An arginine stands beside a phenylalanine and a leucine on a helix of the target, next to loops that mix acidic, polar and nonpolar side chains. The target is a glutamine-hydrolyzing carbamoyl-phosphate synthase from Bacillota, possibly just one domain of it. Nothing here is measured in an experiment: the structures and the effects on binding are all computed.

Target sequence: MKRYLILEDGSIYEGEGFGADCESSGEVVFTTGMTGYQEAITDQSYADQILVFTNPLIGNYGITLADYESLEPQIKGVVCHQVARHPDNWRMQTTLPKFLERLNIPGLQGIDTRELVKKLRIHGTLKGKITDSKENAVKIAQELKEKILLKV

Starting minibinder: PPPIRWRDFTEEEKEEAEEIFREFAREELGDEYDEELLNVEEIFDDNMLLFFLLFIILRRYRRSGRGYRELRERYRRLFREARDFFREYLRRRR

The predicted pose of the binder on its target:
């Protein structure tokens, strides 16, 4: 169940995987806490990005249906300190981990998000990859550096 | 916001969901498919989130023209869960 976030600068963050059992890459950005996690995850402006949440715990209210026409997230992954496994919302339809599993989006918890966000503030953004093995981390970081990020 | 139920769909959405779910069941079940035993409203309300997710994904990709096989591979877990639900539903209604 170990999972890693590898950044283009060579940084490696080890945590526990949740959501889908797949690898994914994208520009790593953070979100404050001004919006809820479900609203952020479903926000199309985050398309192709890996979202880092500054909240210590996300998923604590589960997932509820708000707008079925925009429910398919276009994000590449979720990174957080802790994800709730037992939400306390009677009206939830599912948990955040199961929601991401169904939508083929990987998650990574157990990360020191304060430290990661400090790095992101300095650099603006960094390209990253969520992966199950750190053995290829140097190669992965190099491949991330070589990618061209053209924003549309 | 309240939970989504079949009754919350417009008539147009109900017609579209009927087409989408019957096509899905035909593709995934093959010879096990039985049009006369399949009640889409009942299936939807028995597992609302699963079938709502299936509906919006399949509807979105029908409009975009993406291939069904690519979609099944991307959403393998979702498709398997839905197929298994349809299969069990039909099995119990013989």
């Amino acid at each position: 169940m170990k999972r890693y976030l590898i950044l283009e600068d060579g940084s490696i963050y080890e945590g526990e995987g949740f959501g889908a059992d797949c690898e994914s890459s994208g520009e790593v950005v953070f979100t404050t806490g001004m919006t809820g996690y479900q609203e952020a995850i479903t926000d199309q402006s985050y398309a192709d990005q890996i979202l880092v949440f500054t909240n210590p715990l996300i998923g604590n209210y589960g997932i509820t249906l708000a707008d079925y026409e925009s429910l398919e997230p276009q994000i590449k992954g979720v990174v957080c300190h802790q994800v709730a496994r037992h939400p306390d919302n009677w009206r939830m339809q599912t948990t955040l981990p199961k929601f991401l599993e169904r939508l083929n989006i990987p998650g990574l918890q157990g990360i020191d998000t304060r430290e990661l966000v400090k790095k992101l503030r300095i650099h603006g953004t960094l390209k990253g990859k969520i992966t199950d093995s750190k053995e290829n981390a140097v190669k992965i970081a190099q491949e991330l550096k070589e990618k061209i990020l053209l924003k549309v | 916001p309240p939970p989504i139920r079949w009754r919350d769909f417009t008539e147009e959405e109900k017609e579209e969901a009927e087409e989408i779910f019957r096509e899905f069941a035909r593709e995934e079940l093959g010879d096990e498919y039985d049009e006369e035993l399949l009640n889409v409203e009942e299936i939807f309300d028995d597992n609302m989130l699963l079938f709502f997710l299936l509906f919006i994904i399949l509807r979105r990709y029908r409009r975009s023209g993406r291939g069904y096989r690519e979609l099944r591979e991307r959403y393998r877990r979702l498709f398997r869960e839905a197929r298994d639900f349809f299969r069990e539903y039909l099995r119990r209604r013989r």

The starting design cannot be placed reliably on the target. It serves as the initial running best, and each variant adds binder mutations to the running best and is compared with it.

## Variant 1: positions 53, 56 and 60

L53V, I56V and R60F together are predicted to impair binding. All three lie in binder helix 3, where two aliphatic side chains shrink and a charged one turns aromatic. With the pose uncertain both before and after, contacts cannot explain the result. The starting design stays.

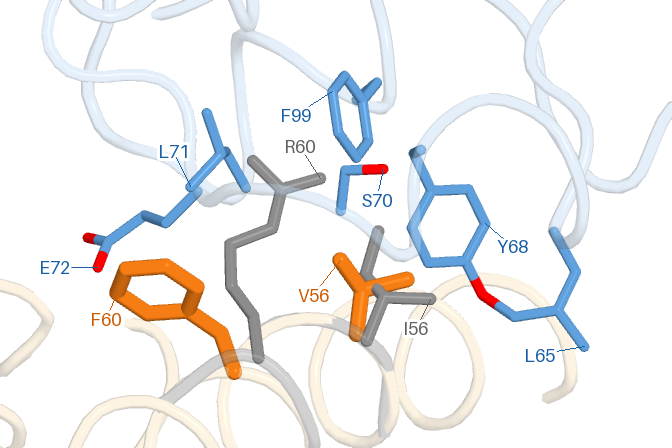
R60F and I56V near target Leu65, Leu71 and Glu72, with the old binder laid onto the new pose, old side chains gray, new ones orange and target residues blue. The close-ups each come from a single predicted structure, whose polar contacts are dashed; the text goes by what most predictions agree on, which may be fewer bonds.

## Variant 2: positions 1 and 49

P1S with L49S brings a predicted gain, and both are carried forward. A credible pose emerges. Binder Ser49, in helix 3, rests against target Gln93 and hydrogen-bonds to its backbone and to target Arg102, while binder Ser1 only grazes target Arg91. A small hydroxyl plausibly suits this polar spot better than leucine, though the two mutations are not tested separately.

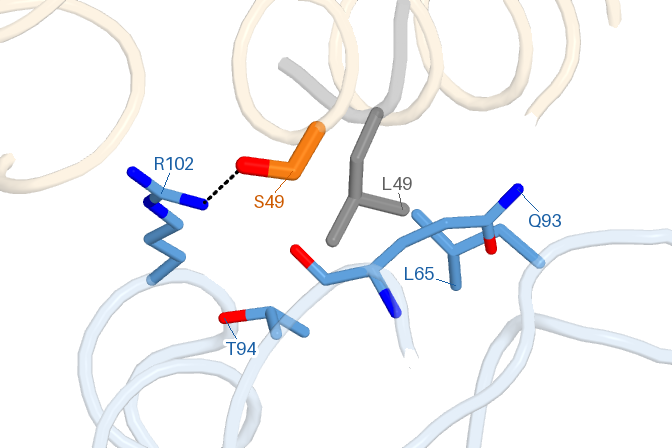
L49S with target Leu65, Gln93, Thr94 and Arg102.

## Variant 3: positions 52 and 78

F52L and L78H are predicted to destabilize the complex severely, and are dropped. In the running best, binder Phe52 in helix 3 lies against target Leu65 and Tyr68, and binder Leu78 in helix 5 leans on target Arg102. The variant has no dependable pose. Disturbing either nonpolar contact could be responsible.

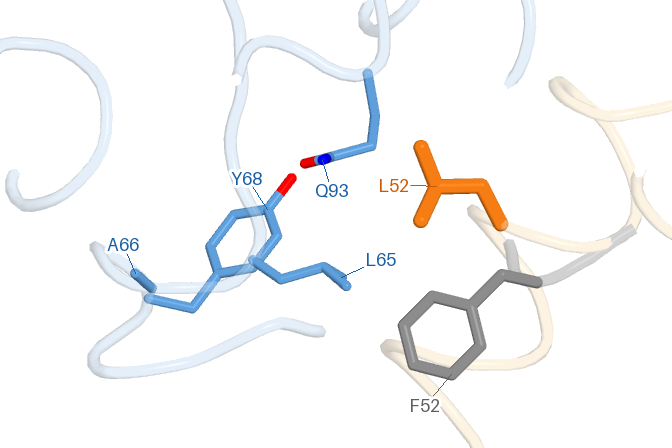
F52L with target Leu65, Ala66, Tyr68 and Gln93.

## Variant 4: positions 60 and 71

With R60N and L71A, the design outperforms in silico and becomes the running best. Binder Arg60 in helix 3 gives up a hydrogen bond to the backbone of target Glu69 and a salt bridge to target Glu72, which the asparagine only brushes. Binder Arg66 takes over that salt bridge, perhaps making Arg60 dispensable, although binder Tyr61 and Arg74 each lose a hydrogen bond. Binder position 71, in helix 4, has no lasting contact in either form.

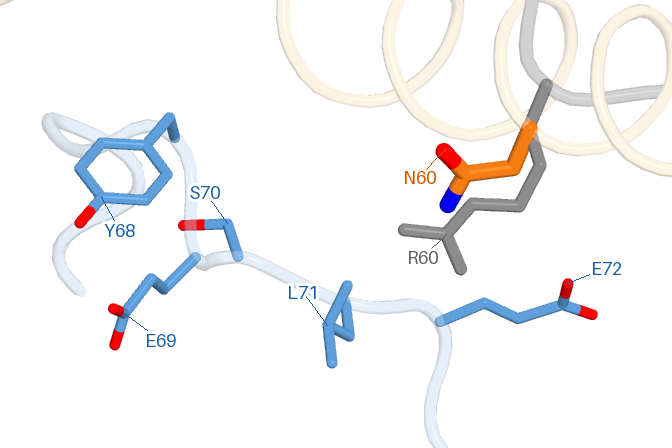
R60N beside the target loop from Tyr68 to Glu72.

## Variant 5: positions 3 and 57

P3R and I57L leave predicted binding about the same and are not kept. In helix 3, binder Leu57 meets target Glu72 and Leu103 just as isoleucine does, suggesting that either shape serves. In the binder's N-terminal loop, arginine loses only the faint contact of Pro3 with target Gln93.

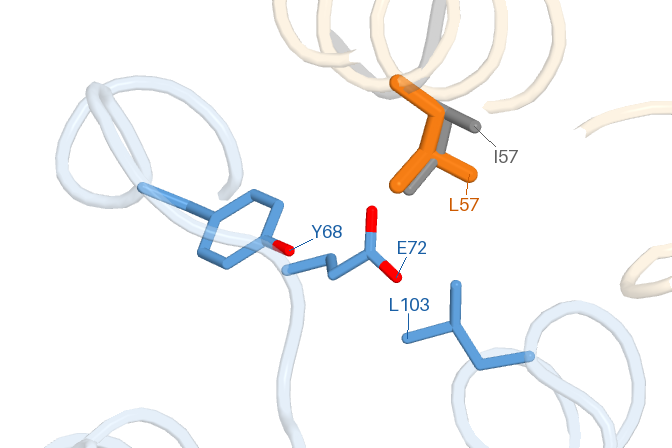
I57L with target Tyr68, Glu72 and Leu103.

## Variant 6: positions 75 and 78

Y75W plus L78V gives a large predicted loss, so the running best stands. Before the mutations, binder loop residue Tyr75 hydrogen-bonds to target Glu72 and nestles against it and target Leu103, while binder Leu78 contacts target Arg102. Afterward the binder cannot be placed with confidence. Tryptophan is bulkier and lacks the hydroxyl, and valine has less reach, so either could spoil the fit.

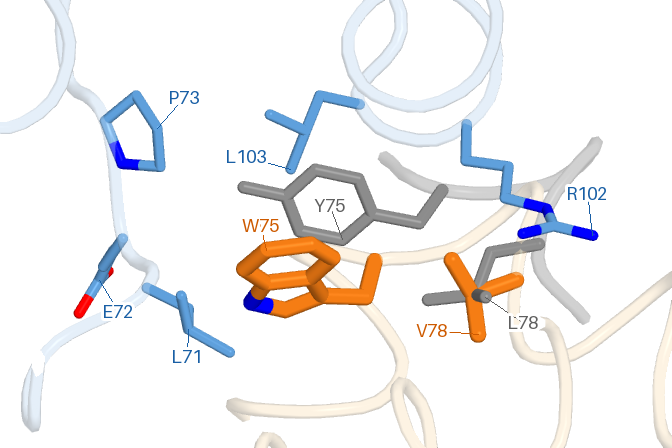
Y75W and L78V with target Leu71, Glu72, Pro73, Arg102 and Leu103.

## Variant 7: positions 3 and 61

P3I and Y61F make no clear difference to predicted binding and are set aside. Binder Ile3 skims target Ala66 and Arg91 as well as the Gln93 that proline reaches. In helix 3, binder Phe61 is as marginal against target Glu72 as tyrosine is, so the hydroxyl seems to contribute little here.

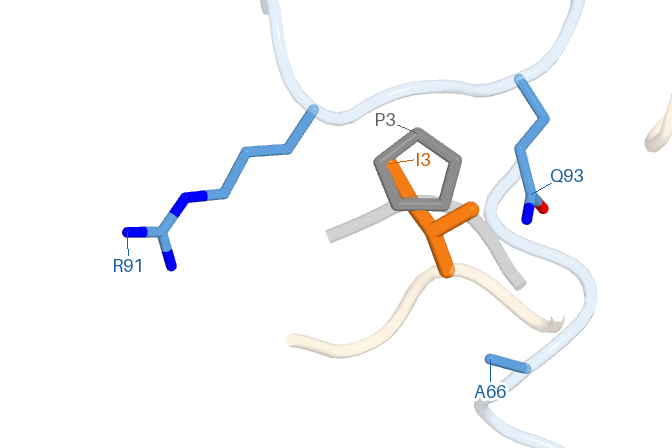
P3I with target Ala66, Arg91 and Gln93.

## Variant 8: positions 67 and 68

G67P and Y68W are predicted to boost binding, and both are adopted. Neither binder position holds a contact with the target, before or after, but the backbone of binder Arg74 regains a hydrogen bond to target Asn104. Proline may stiffen the loop leading into binder helix 4, an indirect effect that the contacts cannot establish.

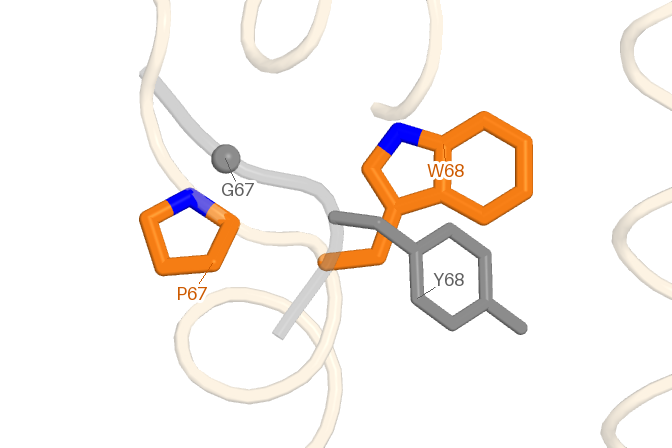
G67P and Y68W, with no target residue close enough to be drawn.

## Variant 9: positions 77 and 78

The variant carrying R77K and L78Y underperforms in silico and is discarded. In helix 5, binder Arg77 lies along target Glu101 and Arg102 and forms a salt bridge with the glutamate, whereas lysine merely grazes target Asp21. Binder Tyr78 still meets target Arg102. Binder Ser49 and Tyr75 gain contacts, but binder Phe52 leaves target Leu71 and binder Ile57 leaves target Glu72 and Leu103. That looser seating of helix 3 may be the cost.

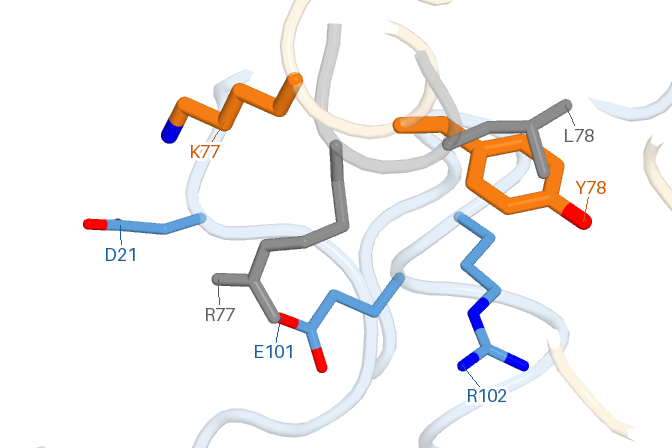
R77K and L78Y with target Asp21, Glu101 and Arg102.

## Variant 10: positions 21 and 76

F21L combined with R76P is predicted to stabilize the complex, making this the running best. Binder position 21, in helix 1, stays out of the interface, and binder Pro76, at the start of helix 5, comes just within reach of target Asn104. Elsewhere, the backbone of binder Ile4 gains a hydrogen bond to target Gln93 and binder Ser49 settles against target Thr94, while binder Ile57 loses target Leu103. Proline often suits a helix's first turn, so the benefit may be structural.

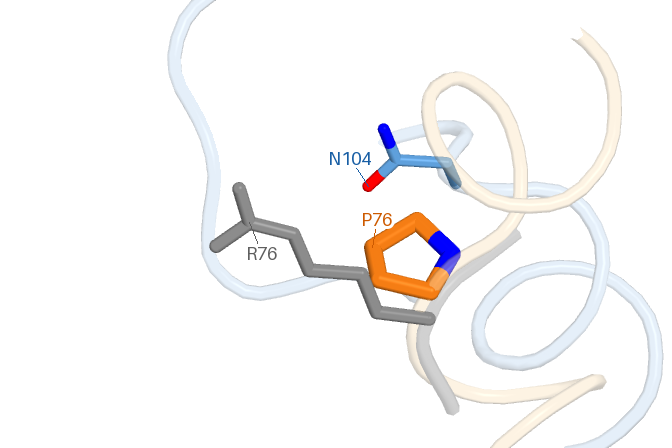
R76P with target Asn104.

## Variant 11: positions 75 and 77

Y75A and R77Q are predicted to diminish binding and are not retained. Binder Ala75 still contacts target Leu103 but cannot make tyrosine's hydrogen bond to target Glu72. Binder Gln77 lies against target Glu101 and Arg102, shedding both arginine's salt bridge to Glu101 and its proximity to the like charge of target Lys98. Binder Pro76, Leu78 and Glu81 gain contacts, but binder Arg66 loses its salt bridge to target Glu72. Weaker engagement of that glutamate is a possible cause.

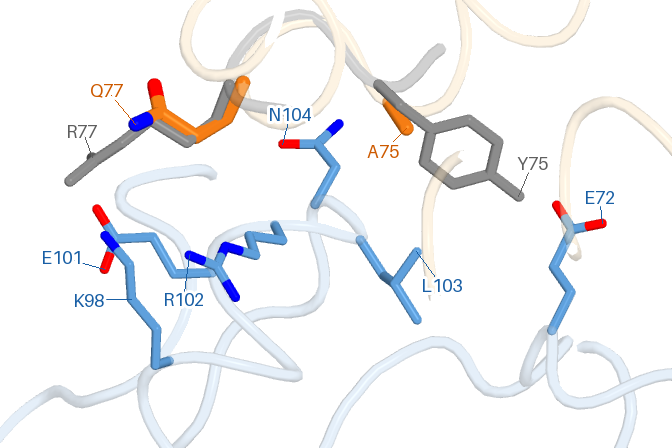
Y75A and R77Q with target Glu72, Lys98, Glu101, Arg102 and Leu103.

## Variant 12: positions 56, 61 and 77

I56L, Y61F and R77G are predicted to improve binding, and all three go forward. In helix 3, binder position 56 trades contact with target Leu71 for a light touch on target Leu65, and binder Phe61 sits more firmly against target Glu72. Binder Gly77 leaves the interface, so the salt bridge to target Glu101 appears expendable, perhaps because repulsion from target Lys98 offsets it. Binder Leu53 gains target Leu65, and N-terminal contact shifts from binder Pro3 and Ile4 to Pro2. No single mutation can be credited.

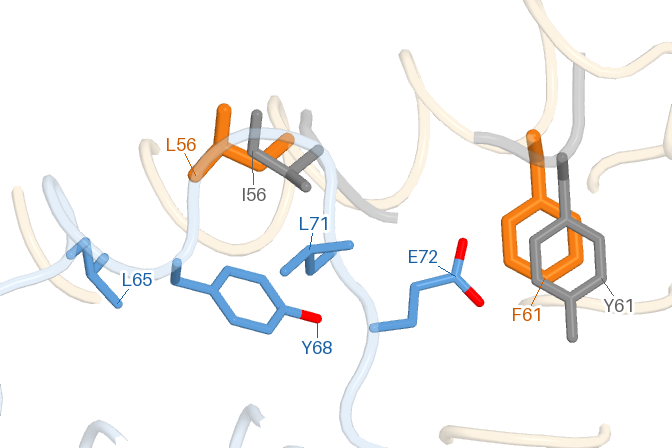
I56L and Y61F with target Leu65, Tyr68, Leu71 and Glu72.

## Variant 13: positions 52 and 81

A large predicted loss follows F52I and E81Q, and neither is kept. Binder Ile52 preserves phenylalanine's contact with target Leu65. In helix 5, binder Gln81 offers target Arg102 only a hydrogen bond where glutamate forms a salt bridge. The missing charge is a reasonable suspect, though binder Leu53 also slips off target Leu65 and binder Pro2 off target Thr64.

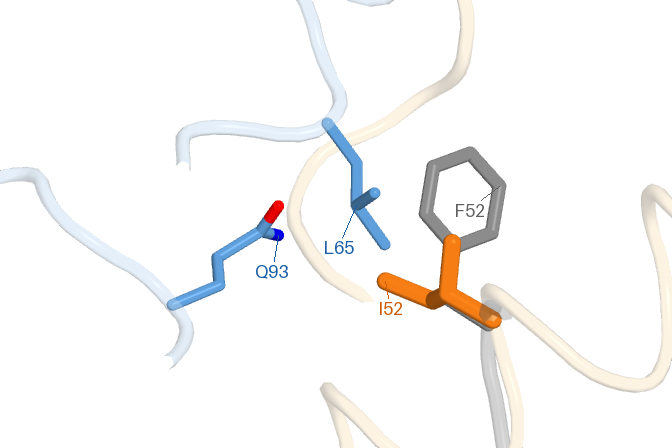
F52I with target Leu65 and Gln93.

## Variant 14: positions 52, 53 and 60

F52V, L53M and N60G, all in helix 3, yield a predicted gain and a new running best. Binder Val52 keeps target Leu65 and adds target Gln93, so a ring is not required there. Binder Met53 retains target Phe99, Arg102 and Leu103 and swaps Leu65 for Leu71; its flexible chain may fit this largely nonpolar patch well. Binder Gly60 has only a trace of asparagine's contact with target Ser70. Binder Pro3 returns to target Arg91 and Gln93, and binder Ile4 reaches target Leu65.

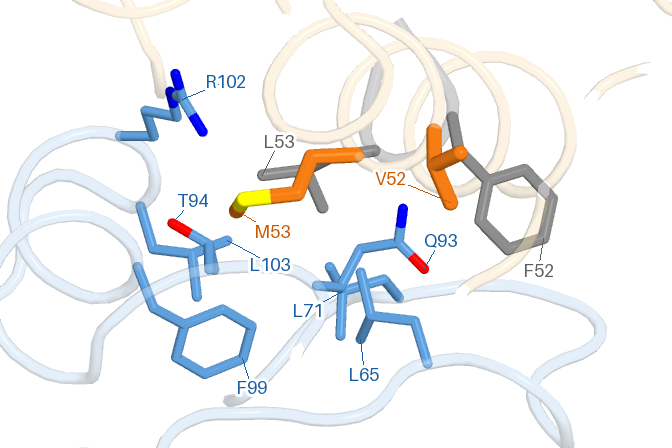
L53M and F52V with target Leu65, Leu71, Gln93, Phe99, Arg102 and Leu103.

## Variant 15: positions 57 and 61

I57T and F61E are predicted to impair binding sharply, leaving the running best unchanged. Binder Ile57 rests on target Leu71, which the smaller, polar threonine hardly reaches. Binder Glu61 replaces a ring lying against target Glu72 with a like charge, and binder Arg74 loses its salt bridge to that glutamate and its hydrogen bond to the backbone of target Pro73. Repulsion and poorer nonpolar contact probably both contribute.

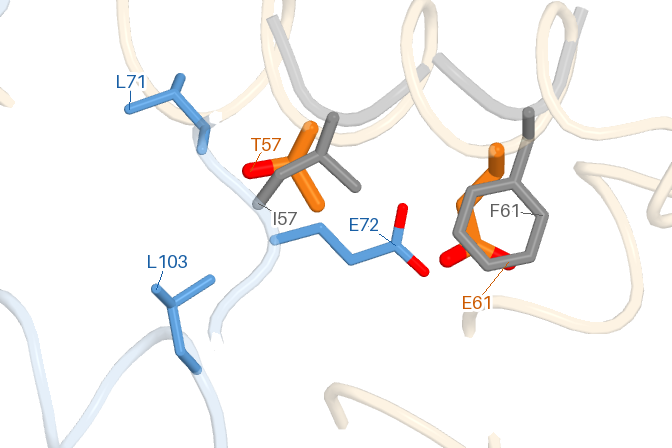
I57T and F61E with target Leu71, Glu72 and Leu103.

## Variant 16: positions 48, 63 and 81

With M48Y, R63E and E81K, the design underperforms badly in silico and is rejected. No reliable pose remains. In the running best, binder Met48 in helix 3 only skims target Gln93, but binder Arg63 forms a salt bridge with target Glu69, as binder Glu81 does with target Arg102. Reversing both charges would turn attraction into repulsion, the likeliest explanation.

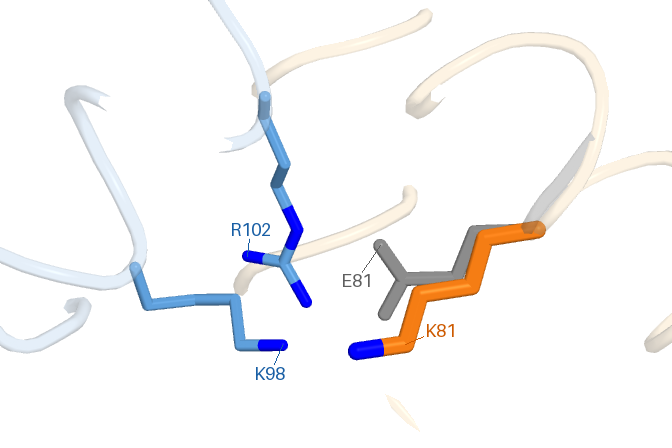
E81K near target Lys98 and Arg102, with the variant laid onto the earlier design's pose.

## Variant 17: positions 3 and 53

P3H and M53Y are predicted to diminish binding greatly and are dropped. Binder Pro3's contacts with target Arg91 and Gln93, and binder Met53's place among target Leu71, Phe99, Arg102 and Leu103, give way to an uncertain pose. Since position 3 accepts arginine and isoleucine in earlier variants, suspicion falls mainly on a rigid tyrosine crowding the patch that methionine fills.

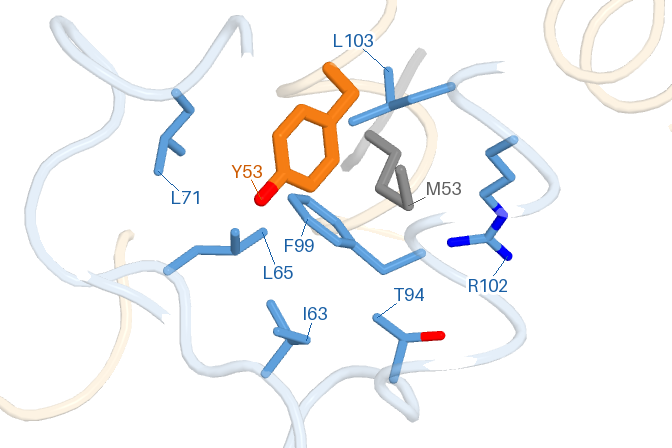
M53Y with target Leu65, Leu71, Phe99, Arg102 and Leu103.

## Variant 18: positions 59 and 78

R59M with L78V is predicted to destabilize the complex markedly and is not adopted. Binder Arg59 in helix 3 lies along target Glu69, pairing with its charge and hydrogen-bonding to its backbone; methionine does none of this. Binder Val78 still meets target Arg102. Despite new contacts from binder Met53, Leu56 and Tyr75, binder Pro3, Ile4 and Ser49 each lose one. Releasing target Glu69 is a plausible cause, although the other variant containing L78V also fares poorly.

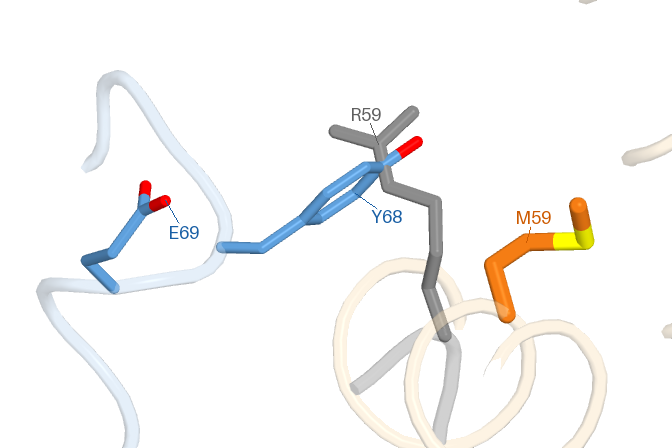
R59M with target Tyr68 and Glu69.

## The resulting design

Variant 14 is the best overall. It far outperforms the starting design in silico, and its predicted interface is confident.

Final sequence: SPPIRWRDFTEEEKEEAEEILREFAREELGDEYDEELLNVEEIFDDNMSLFVMLFLILRGFRRSGRPWREARERYPGLFREARDFFREYLRRRR

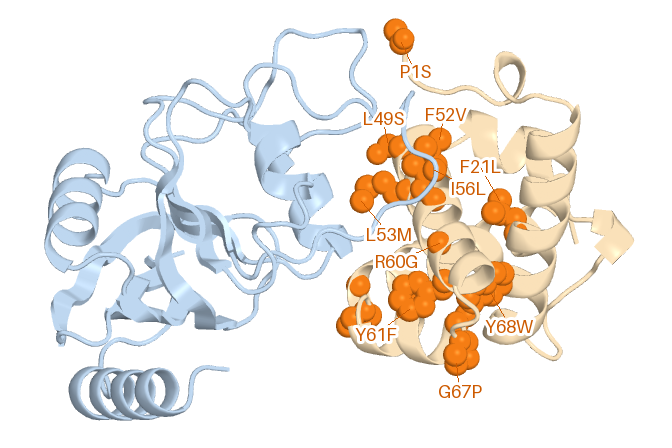
The final complex, with the target pale blue, the binder pale orange and side chains that differ from the start as orange spheres.

## What the target wants

The predictions favor a nonpolar face on binder helix 3. Val52, Met53, Leu56 and Ile57 together cover target Leu65, Tyr68, Leu71, Phe99 and Leu103, with binder Tyr75 also on target Leu103. Binder Ser49 supplies a small hydrogen-bonding side chain for target Gln93, Thr94 and Arg102, and binder Pro3 and Ile4 extend the interface to target Arg91 and Ala66.

Around this core, the predictions favor complementary charges. Binder Arg59 and Arg63 pair with target Glu69, and binder Arg66 and Arg74 with target Glu72, beside the uncharged ring of binder Phe61. Target Arg102 takes an acid, binder Glu81, with binder Leu50 and Leu78 against its side chain. Binder positions 60 and 77 can be as small as glycine.

The models argue against acids at binder positions 61 and 63, removing the charge at 59 or 81, an aromatic ring at 53, a small polar residue at 57, and replacing binder Tyr75 or Leu78. Every variant combines mutations, so these preferences remain inferences about predicted binding.